The target was a DUF2493 domain-containing protein from Eubacteriales.

Target sequence: MRVAIIGSRSITMDAYEDMVRFIPRGASEIVSGGAEGADQLAAEYARRASLPLKVFRPDYTRGGKSAPLQRNIQIVRYSDYVLALWDGRSRGTAHVIHHCIQEYTPIHVLIIRDGKLAETLFGQEDGHLLCPSAE

Starting antibody Fv, numbered sequentially along each chain: VH: QVQLQQPGAELVKPGASVKLSCKASGYTSIIPVYNWVKQRPGQGLEWIGNVLTPLGLTNYNEKFKNKATLTVDTSSSTAYMQLSSLTSDDSAFYYCVRLGPDMGNYWGQGTLVTVSA VL: EIVMTQAAPSVPVTPGESVSISCRSSKSLLNDNGVKNVNWFLQRPGQSPQLLIYRVSKRFSGVPDRFSGSGSETAFTLRTSRVEAEDVGVYYCMQSAYGPNTFGSGTKLELK

Backbone model:
């Protein structure tokens, strides 16, 4: 399973343990945008779990001003599951979330406030809600 | 739970414009995606485009790029499609479709646009 | 633009039969992660379309398990077993792999 871990540049390592609870057990490759913030948590998880890390960077020579948006589409289509760590404001993360919604890509959205998980927005797989076990 | 309210019909003259509304009600998420679909009576479906909220980014089918303008008013949870320079070929049902992070797929009942002199 | 061809404009059925509806794309829809961008919709008489199958083979929430989807590259099939009266309507395939999104011409399932 290819798991994308993406999110806002404002996300810090304080969210790492919260993030790990939502990574599917069947993960075999981590996918990232290679930026600051949540993408650094993706790289750290891949390192600690000894998983391959696939990084998609914008290609401005082909995409011009739309390169970041095209990169986001590449991430979504390459991945089987998306975990988004979102501050509720960043537009780049919102674009990934919207593309997952449009294409029915399995996704969990973790709303991070003050470095901690504040709430979750979750998607469906096979017509069933993907709901993490809470306590 | 989510319902989309569209006007049932719009009667318009050739050469005019019309702005179709799609108001979402019920408990809704903060990041919906609106799609618009055309269907001539008794015929198939055509994808017009979508708008991503709250970004306001739009993607258009090239066939409709000079016909349709898609917008959203996030404060009222209402998506809009303006059709310009109307001809008889524009007479059709127009559906709005709302997608959200709950992976819901909600269709309005459609607005029948009739272009008649 | 990608043309989605549904060769059969209608299929007459008897309740309880199994039926398959075919859809073919003018170009391969395969990408680096298989084929994911084909959906199926049902439009019952007098109603808006509703999603049945997404990502080629996934049933949408609330869709009976008698519906299934399959396909690869250019050839896609919607299958329904033990047809019921509520299954009457027009079935559309749709691709979203290459912009713009395009629908097939529709296949009407009607009772004999």
């Amino acid at each position: 399973m290819r798991v994308a871990i993406i999110g806002s540049r404002s996300i810090t390592m304080d969210a790492y343990e919260d993030m790990v609870r939502f990574i599917p057990r069947g993960a075999s490759e981590i996918v990232s945008g290679g930026a600051e913030g949540a993408d650094q948590l993706a790289a750290e998880y891949a390192r600690r779990a000894s998983l391959p890390l696939k990084v998609f960077r914008p290609d401005y020579t082909r995409g011009g001003k739309s390169a970041p948006l095209q990169r986001n589409i590449q991430i979504v289509r390459y991945s089987d599951y998306v975990l988004a760590l979102w501050d509720g404001r960043s537009r780049g993360t919102a674009h990934v979330i919207h593309h997952c919604i449009q294409e029915y890509t399995p996704i969990h959205v973790l709303i991070i406030r003050d470095g901690k998980l504040a709430e979750t927005l979750f998607g469906q797989e096979d017509g069933h809600l993907l709901c993490p076990s809470a306590e | 739970q989510v319902q989309l309210q569209q006007p049932g019909a719009e009667l318009v003259k050739p050469g005019a414009s019309v702005k179709l509304s799609c108001k979402a009600s019920g408990y809704t998420s903060i990041i919906p995606v609106y799609n618009w679909v055309k269907q001539r009576p008794g015929q198939g479906l055509e994808w017009i485009g979508n708008v991503l909220t709250p970004l306001g980014l739009t993607n258009y089918n090239e066939k409709f790029k000079n016909k349709a303008t898609l917008t959203v008013d996030t404060s009222s949870s209402t998506a809009y499609m303006q059709l310009s320079s109307l001809t008889s070929d524009d007479s059709a049902f127009y559906y709005c479709v709302r997608l959200g992070p709950d992976m819901g797929n909600y269709w309005g009942q459609g607005t029948l646009v009739t272009v008649s002199a | 633009e990608i043309v989605m061809t549904q060769a059969a404009p209608s299929v007459p059925v008897t309740p309880g039969e199994s039926v398959s509806i075919s859809c073919r794309s003018s170009k391969s829809l395969l990408n680096d992660n298989g084929v994911k961008n084909v959906n199926w919709f049902l439009q019952r008489p007098g109603q808006s379309p509703q999603l049945l199958i997404y990502r080629v083979s996934k049933r949408f929430s609330g869709v009976p398990d008698r519906f299934s989807g399959s396909g690869s590259e250019t050839a896609f099939t919607l299958r329904t077993s033990r047809v019921e009266a509520e299954d009457v309507g027009v079935y559309y395939c749709m691709q979203s792999a290459y912009g713009p999104n395009t629908f097939g011409s529709g296949t009407k399932l009607e009772l004999k």

All structures were modeled, and every outcome was a prediction drawn from those models rather than a measurement.

The first trial substituted I to W at VH position 31, in CDR-H1, and predicted binding was far weaker than for the baseline, here the starting design. The isoleucine had packed against target W86, I97 and I101, whereas the tryptophan variant could not be placed with confidence. The indole was probably too bulky for this hydrophobic patch.

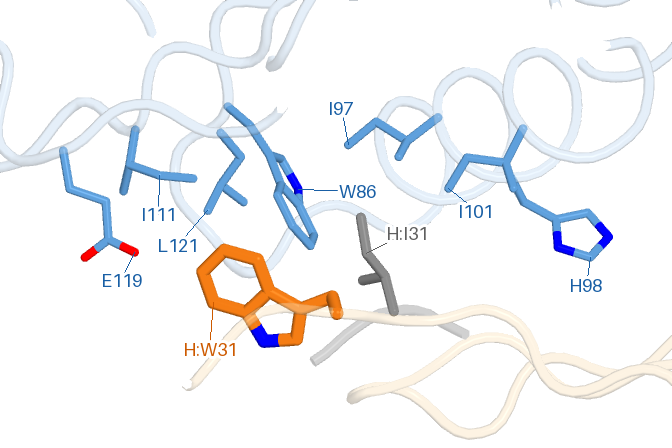
I to W at VH position 31 near target W86, I97 and I101, with the old side chain gray, the new one orange and target residues blue. The close-ups each come from a single predicted structure, whose polar contacts are dashed; a bond that most other predictions lack is treated as absent in the text.

With R to K at VL position 55, in CDR-L2, predicted affinity was maintained. Both side chains lay against target Y104, and lysine also hydrogen-bonded to its backbone, while contacts elsewhere were both gained and lost. Either long, basic residue appeared to suit the site, and arginine was retained.

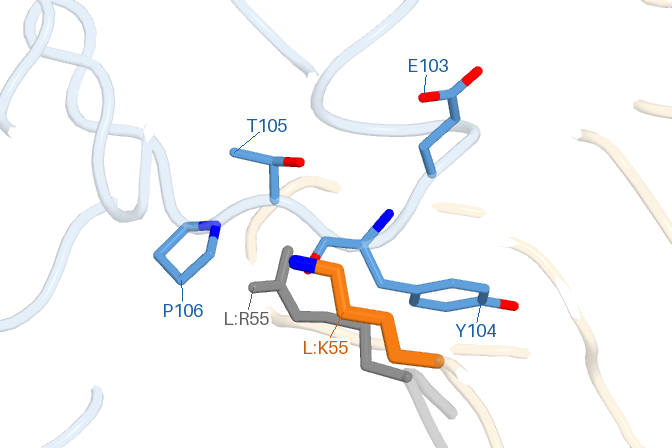
R to K at VL position 55, with target E103, Y104, T105 and P106.

Substituting K to R at VL position 58, in CDR-L2, had essentially no effect on modeled binding and was not adopted. Lysine had packed against target D126 and formed a salt bridge with it, while arginine only grazed target P106. That ion pair therefore seemed dispensable.

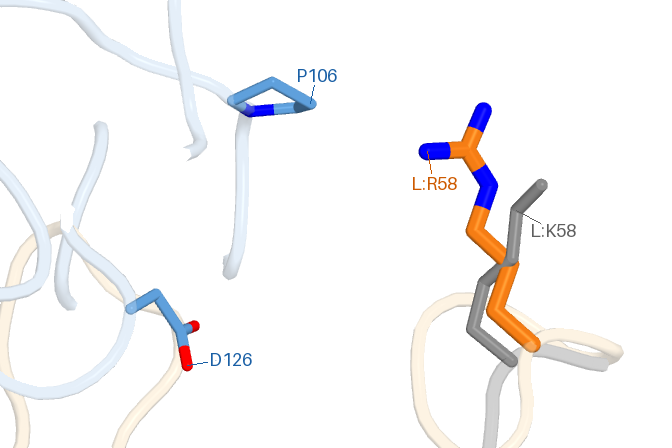
K to R at VL position 58, with target P106 and D126.

After I to T at VH position 31, predicted recognition of the target was far poorer than in the baseline. Threonine only brushed target W86, I97 and I101, against which isoleucine had packed, and the pose shifted. A smaller, more polar side chain presumably left the patch poorly covered.

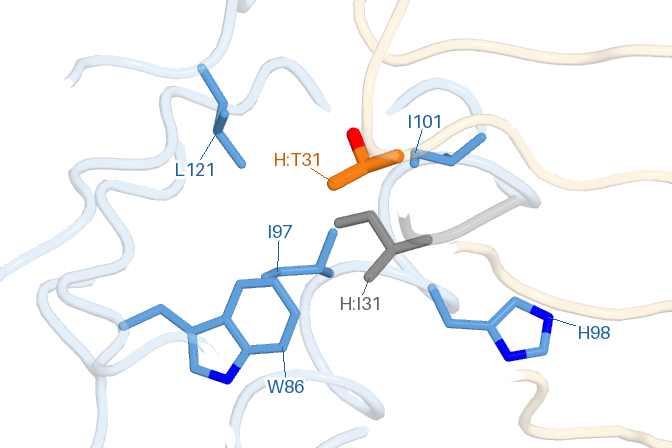
I to T at VH position 31, with target W86, I97, H98, I101 and L121.

N to L at VL position 37, in CDR-L1, gave stronger predicted binding and became the baseline. A hydrogen bond to target E103 gave way to packing against target R77 and E103, whose aliphatic stems can accommodate a nonpolar neighbor. The pose also shifted: VH N50 gained a hydrogen bond to target H98, VH L52 reached target A94, and VH I31 exchanged target I97 and I101 for L121. The benefit may thus not have been purely local.

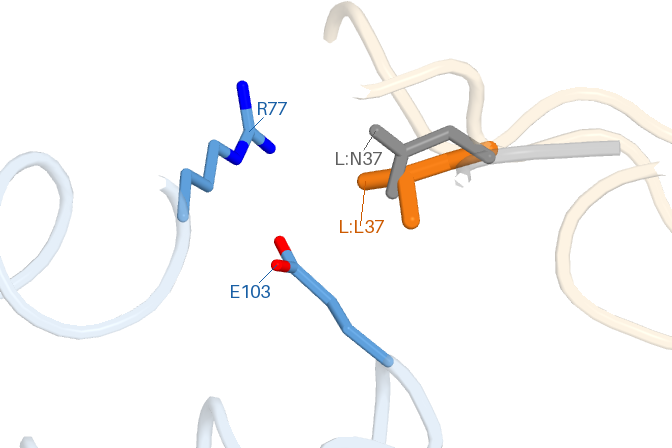
N to L at VL position 37, with target R77 and E103.

With L to A at VL position 37, predicted affinity decreased, so leucine stayed. Alanine kept no consistent contact where leucine had rested on target R77 and E103. Together with the asparagine result, this suggested that the position needed both nonpolar character and reach.

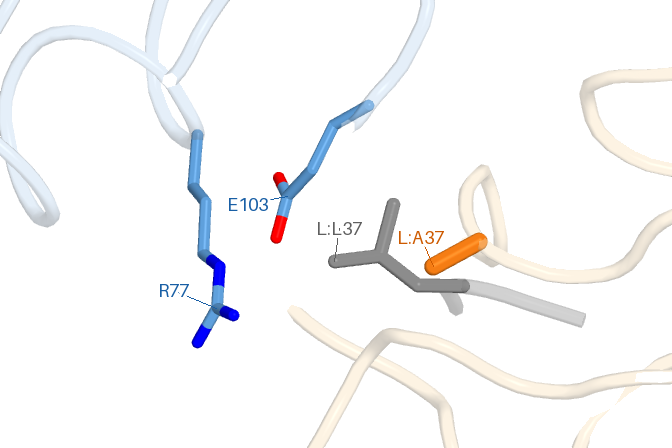
L to A at VL position 37, with target R77 and E103.

Substituting I to E at VH position 31 was strongly unfavorable for modeled binding. In this baseline isoleucine packed against target W86, V109 and L121, and with glutamate no reliable binding mode emerged. Burying a carboxylate there would likely be costly. All three replacements were consistent with a site selective for a medium-sized hydrophobic residue.

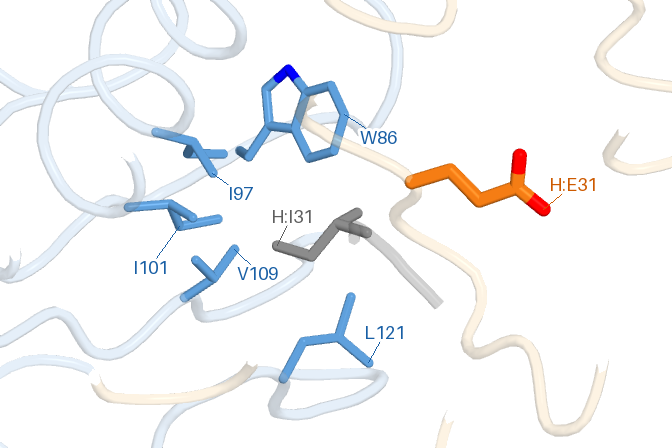
I to E at VH position 31, with target W86, I97, I101, V109 and L121.

After G to A at VH position 100, in CDR-H3, predicted recognition was about equal to that of the baseline. Both residues made only glancing contact with target I101, so the methyl group apparently had little to add. Glycine was kept.

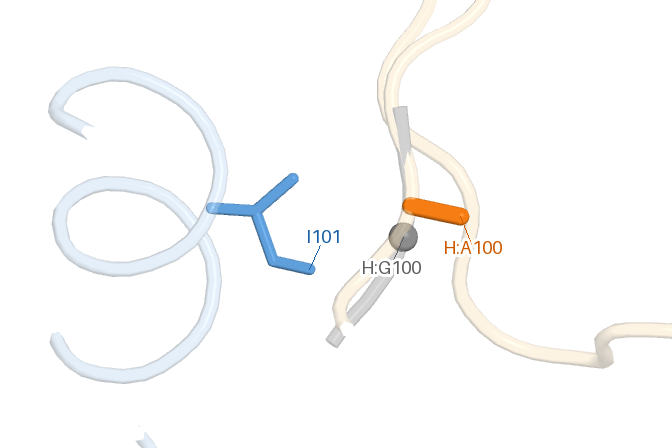
G to A at VH position 100, with target I101.

T to D at VH position 53, in CDR-H2, strengthened predicted binding and was carried forward. Threonine's initial backbone hydrogen bond to target H98 was already absent from the baseline, and neither it nor aspartate contacted the target consistently. The adjacent VH P54, however, gained packing against target W86. An altered loop conformation was a possible cause, but direct contacts did not explain the gain.

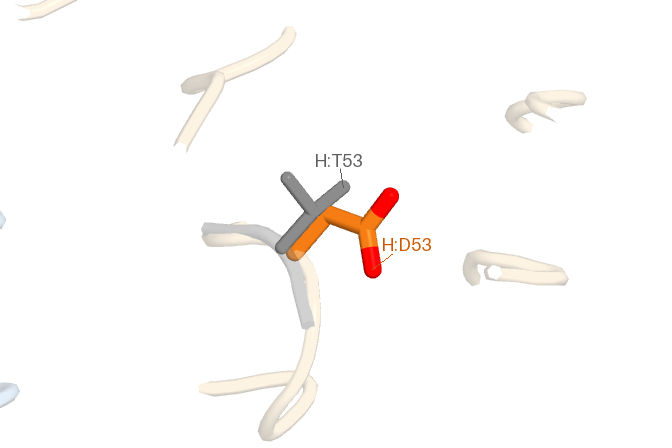
T to D at VH position 53, with no target residue close enough to be drawn.

With N to D at VL position 39, in CDR-L1, predicted affinity was essentially unchanged, and asparagine remained. Each side chain merely skimmed target Y104, and the added charge apparently found no partner on the target.

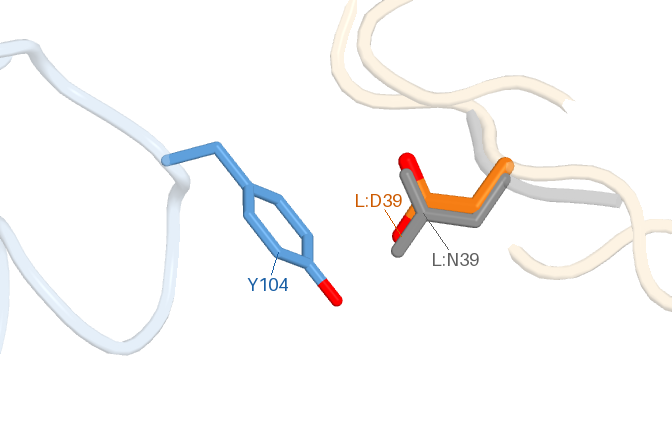
N to D at VL position 39, with target Y104.

Substituting I to W at VH position 30, in CDR-H1, was favorable for modeled binding and set a new baseline. Isoleucine, initially against target W86, no longer made a persistent contact, whereas tryptophan packed against target E119 and L121. The large ring plausibly reached surface that isoleucine could not, with room apparently unavailable at VH position 31.

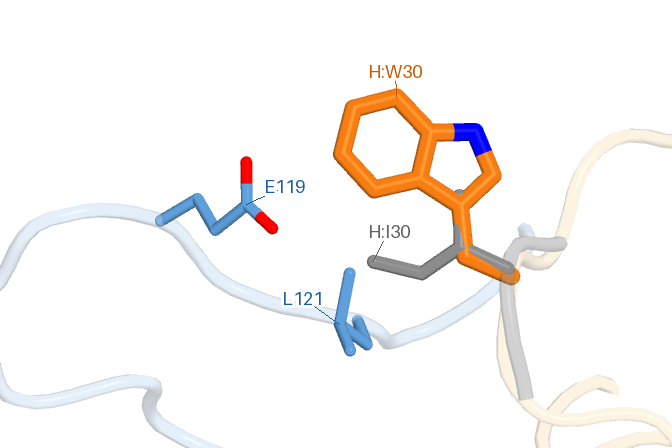
I to W at VH position 30, with target E119 and L121.

After M to F at VH position 103, in CDR-H3, predicted recognition matched that of the baseline. Phenylalanine preserved methionine's packing against target Y104 and P106 and extended it to T105 and E125. The added contacts, with polar residues, seemed to contribute little, and methionine was retained.

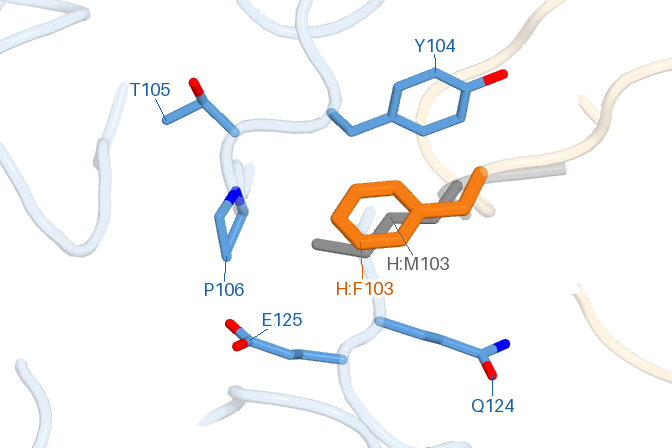
M to F at VH position 103, with target Y104, T105, P106, Q124 and E125.

N to Y at VL position 101, in CDR-L3, was equivalent to the baseline in predicted binding and was set aside. Tyrosine packed against target Q102, which asparagine had scarcely reached. That glutamine had been hydrogen-bonded to VH N35 and N50 in the starting design and may have had little more to offer.

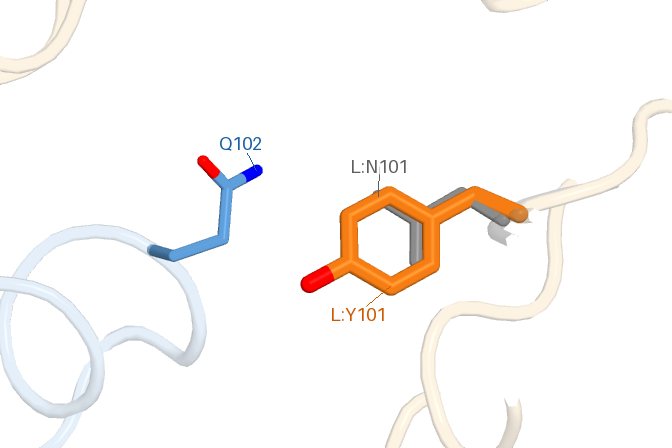
N to Y at VL position 101, with target Q102.

With P to I at VH position 101, in CDR-H3, predicted affinity held level, and proline stayed. Proline packed against target I101, and isoleucine additionally against target I107, V109 and L121. The contacts did not explain why this brought no gain, although losing proline's backbone rigidity might have offset the extra packing.

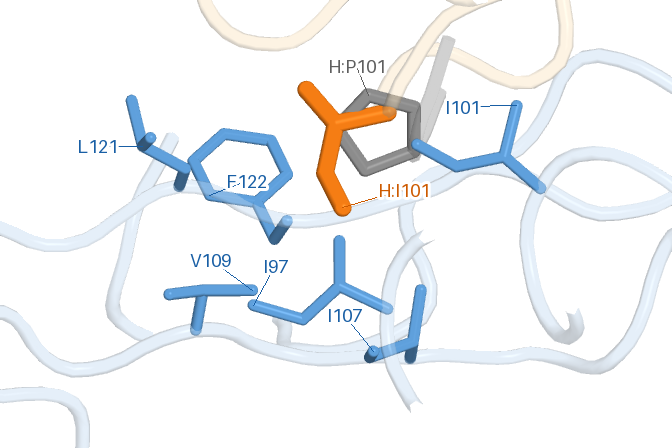
P to I at VH position 101, with target I101, I107, V109 and L121 among the residues drawn.

Substituting N to I at VL position 31, in CDR-L1, had no appreciable effect on modeled binding and was not kept. Isoleucine turned a marginal contact with target R77 into packing, and VL K36 gained a hydrogen bond to that residue's backbone. VL N33 lost its own packing on the same arginine, so the changes may have canceled.

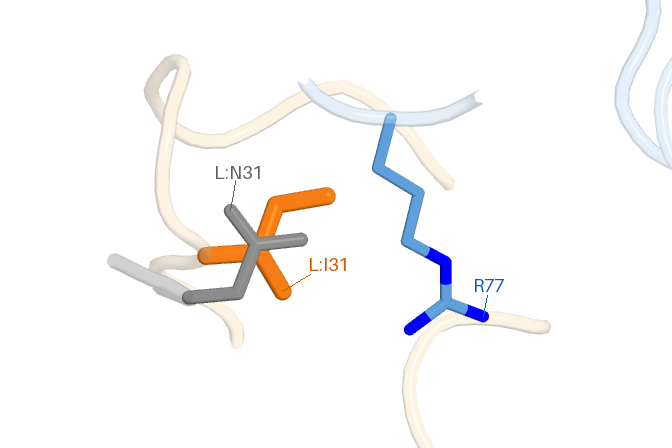
N to I at VL position 31, with target R77.

After S to E at VL position 96, in CDR-L3, predicted recognition was much poorer than in the baseline. The serine backbone had hydrogen-bonded to target R77, and the glutamate variant yielded no dependable model of the complex. The longer, charged side chain may not have fitted where the loop approached the target so closely.

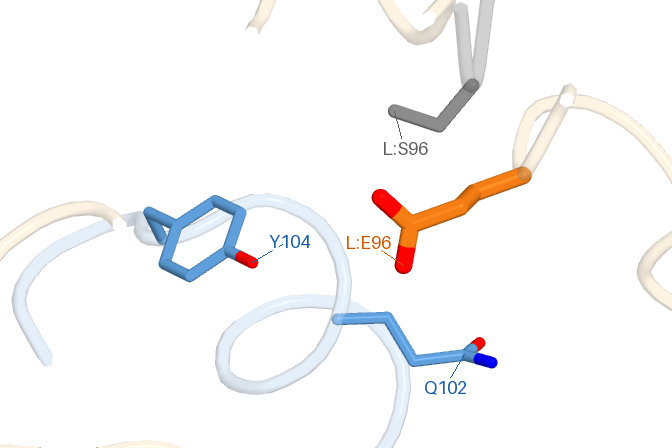
S to E at VL position 96, with target Q102 and Y104.

The best design overall combined N to L at VL position 37, T to D at VH position 53 and I to W at VH position 30. Its interface was modeled with confidence, and its predicted binding was far stronger than that of the starting design.

Final design: VH: QVQLQQPGAELVKPGASVKLSCKASGYTSWIPVYNWVKQRPGQGLEWIGNVLDPLGLTNYNEKFKNKATLTVDTSSSTAYMQLSSLTSDDSAFYYCVRLGPDMGNYWGQGTLVTVSA VL: EIVMTQAAPSVPVTPGESVSISCRSSKSLLNDNGVKLVNWFLQRPGQSPQLLIYRVSKRFSGVPDRFSGSGSETAFTLRTSRVEAEDVGVYYCMQSAYGPNTFGSGTKLELK

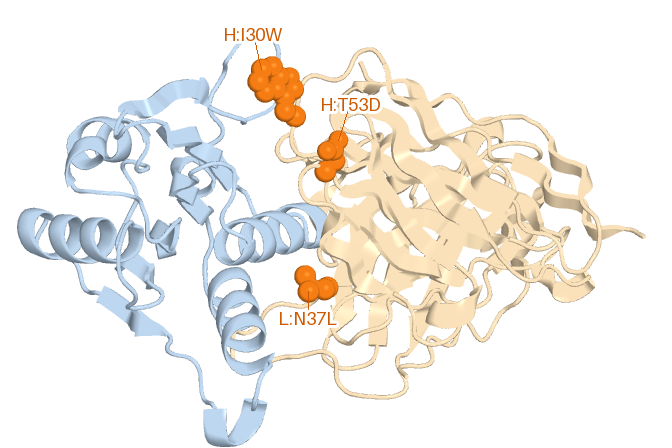
The whole final complex, with the target pale blue, the binder pale orange and side chains that differ from the start as orange spheres.

The predictions favored covering the target's hydrophobic patch of W86, I97, I101, V109 and L121 with isoleucine at VH position 31, flanked by a large aromatic at VH position 30 reaching target E119 and L121. They also favored leucine at VL position 37, beside target E103, and, for less clear reasons, aspartate at VH position 53.

The final model further relied on hydrogen bonds from VH N35 and N50 to target Q102, packing around target H98 and Y104, and bonds from the VL S96 and A97 backbone to target R77. Methionine or phenylalanine served at VH position 103, and either basic residue at VL position 55. Added contact alone was often not enough to improve predicted binding. The predictions argued against bulky, small polar or acidic residues at VH position 31, shortening VL position 37 to alanine, and glutamate at VL position 96.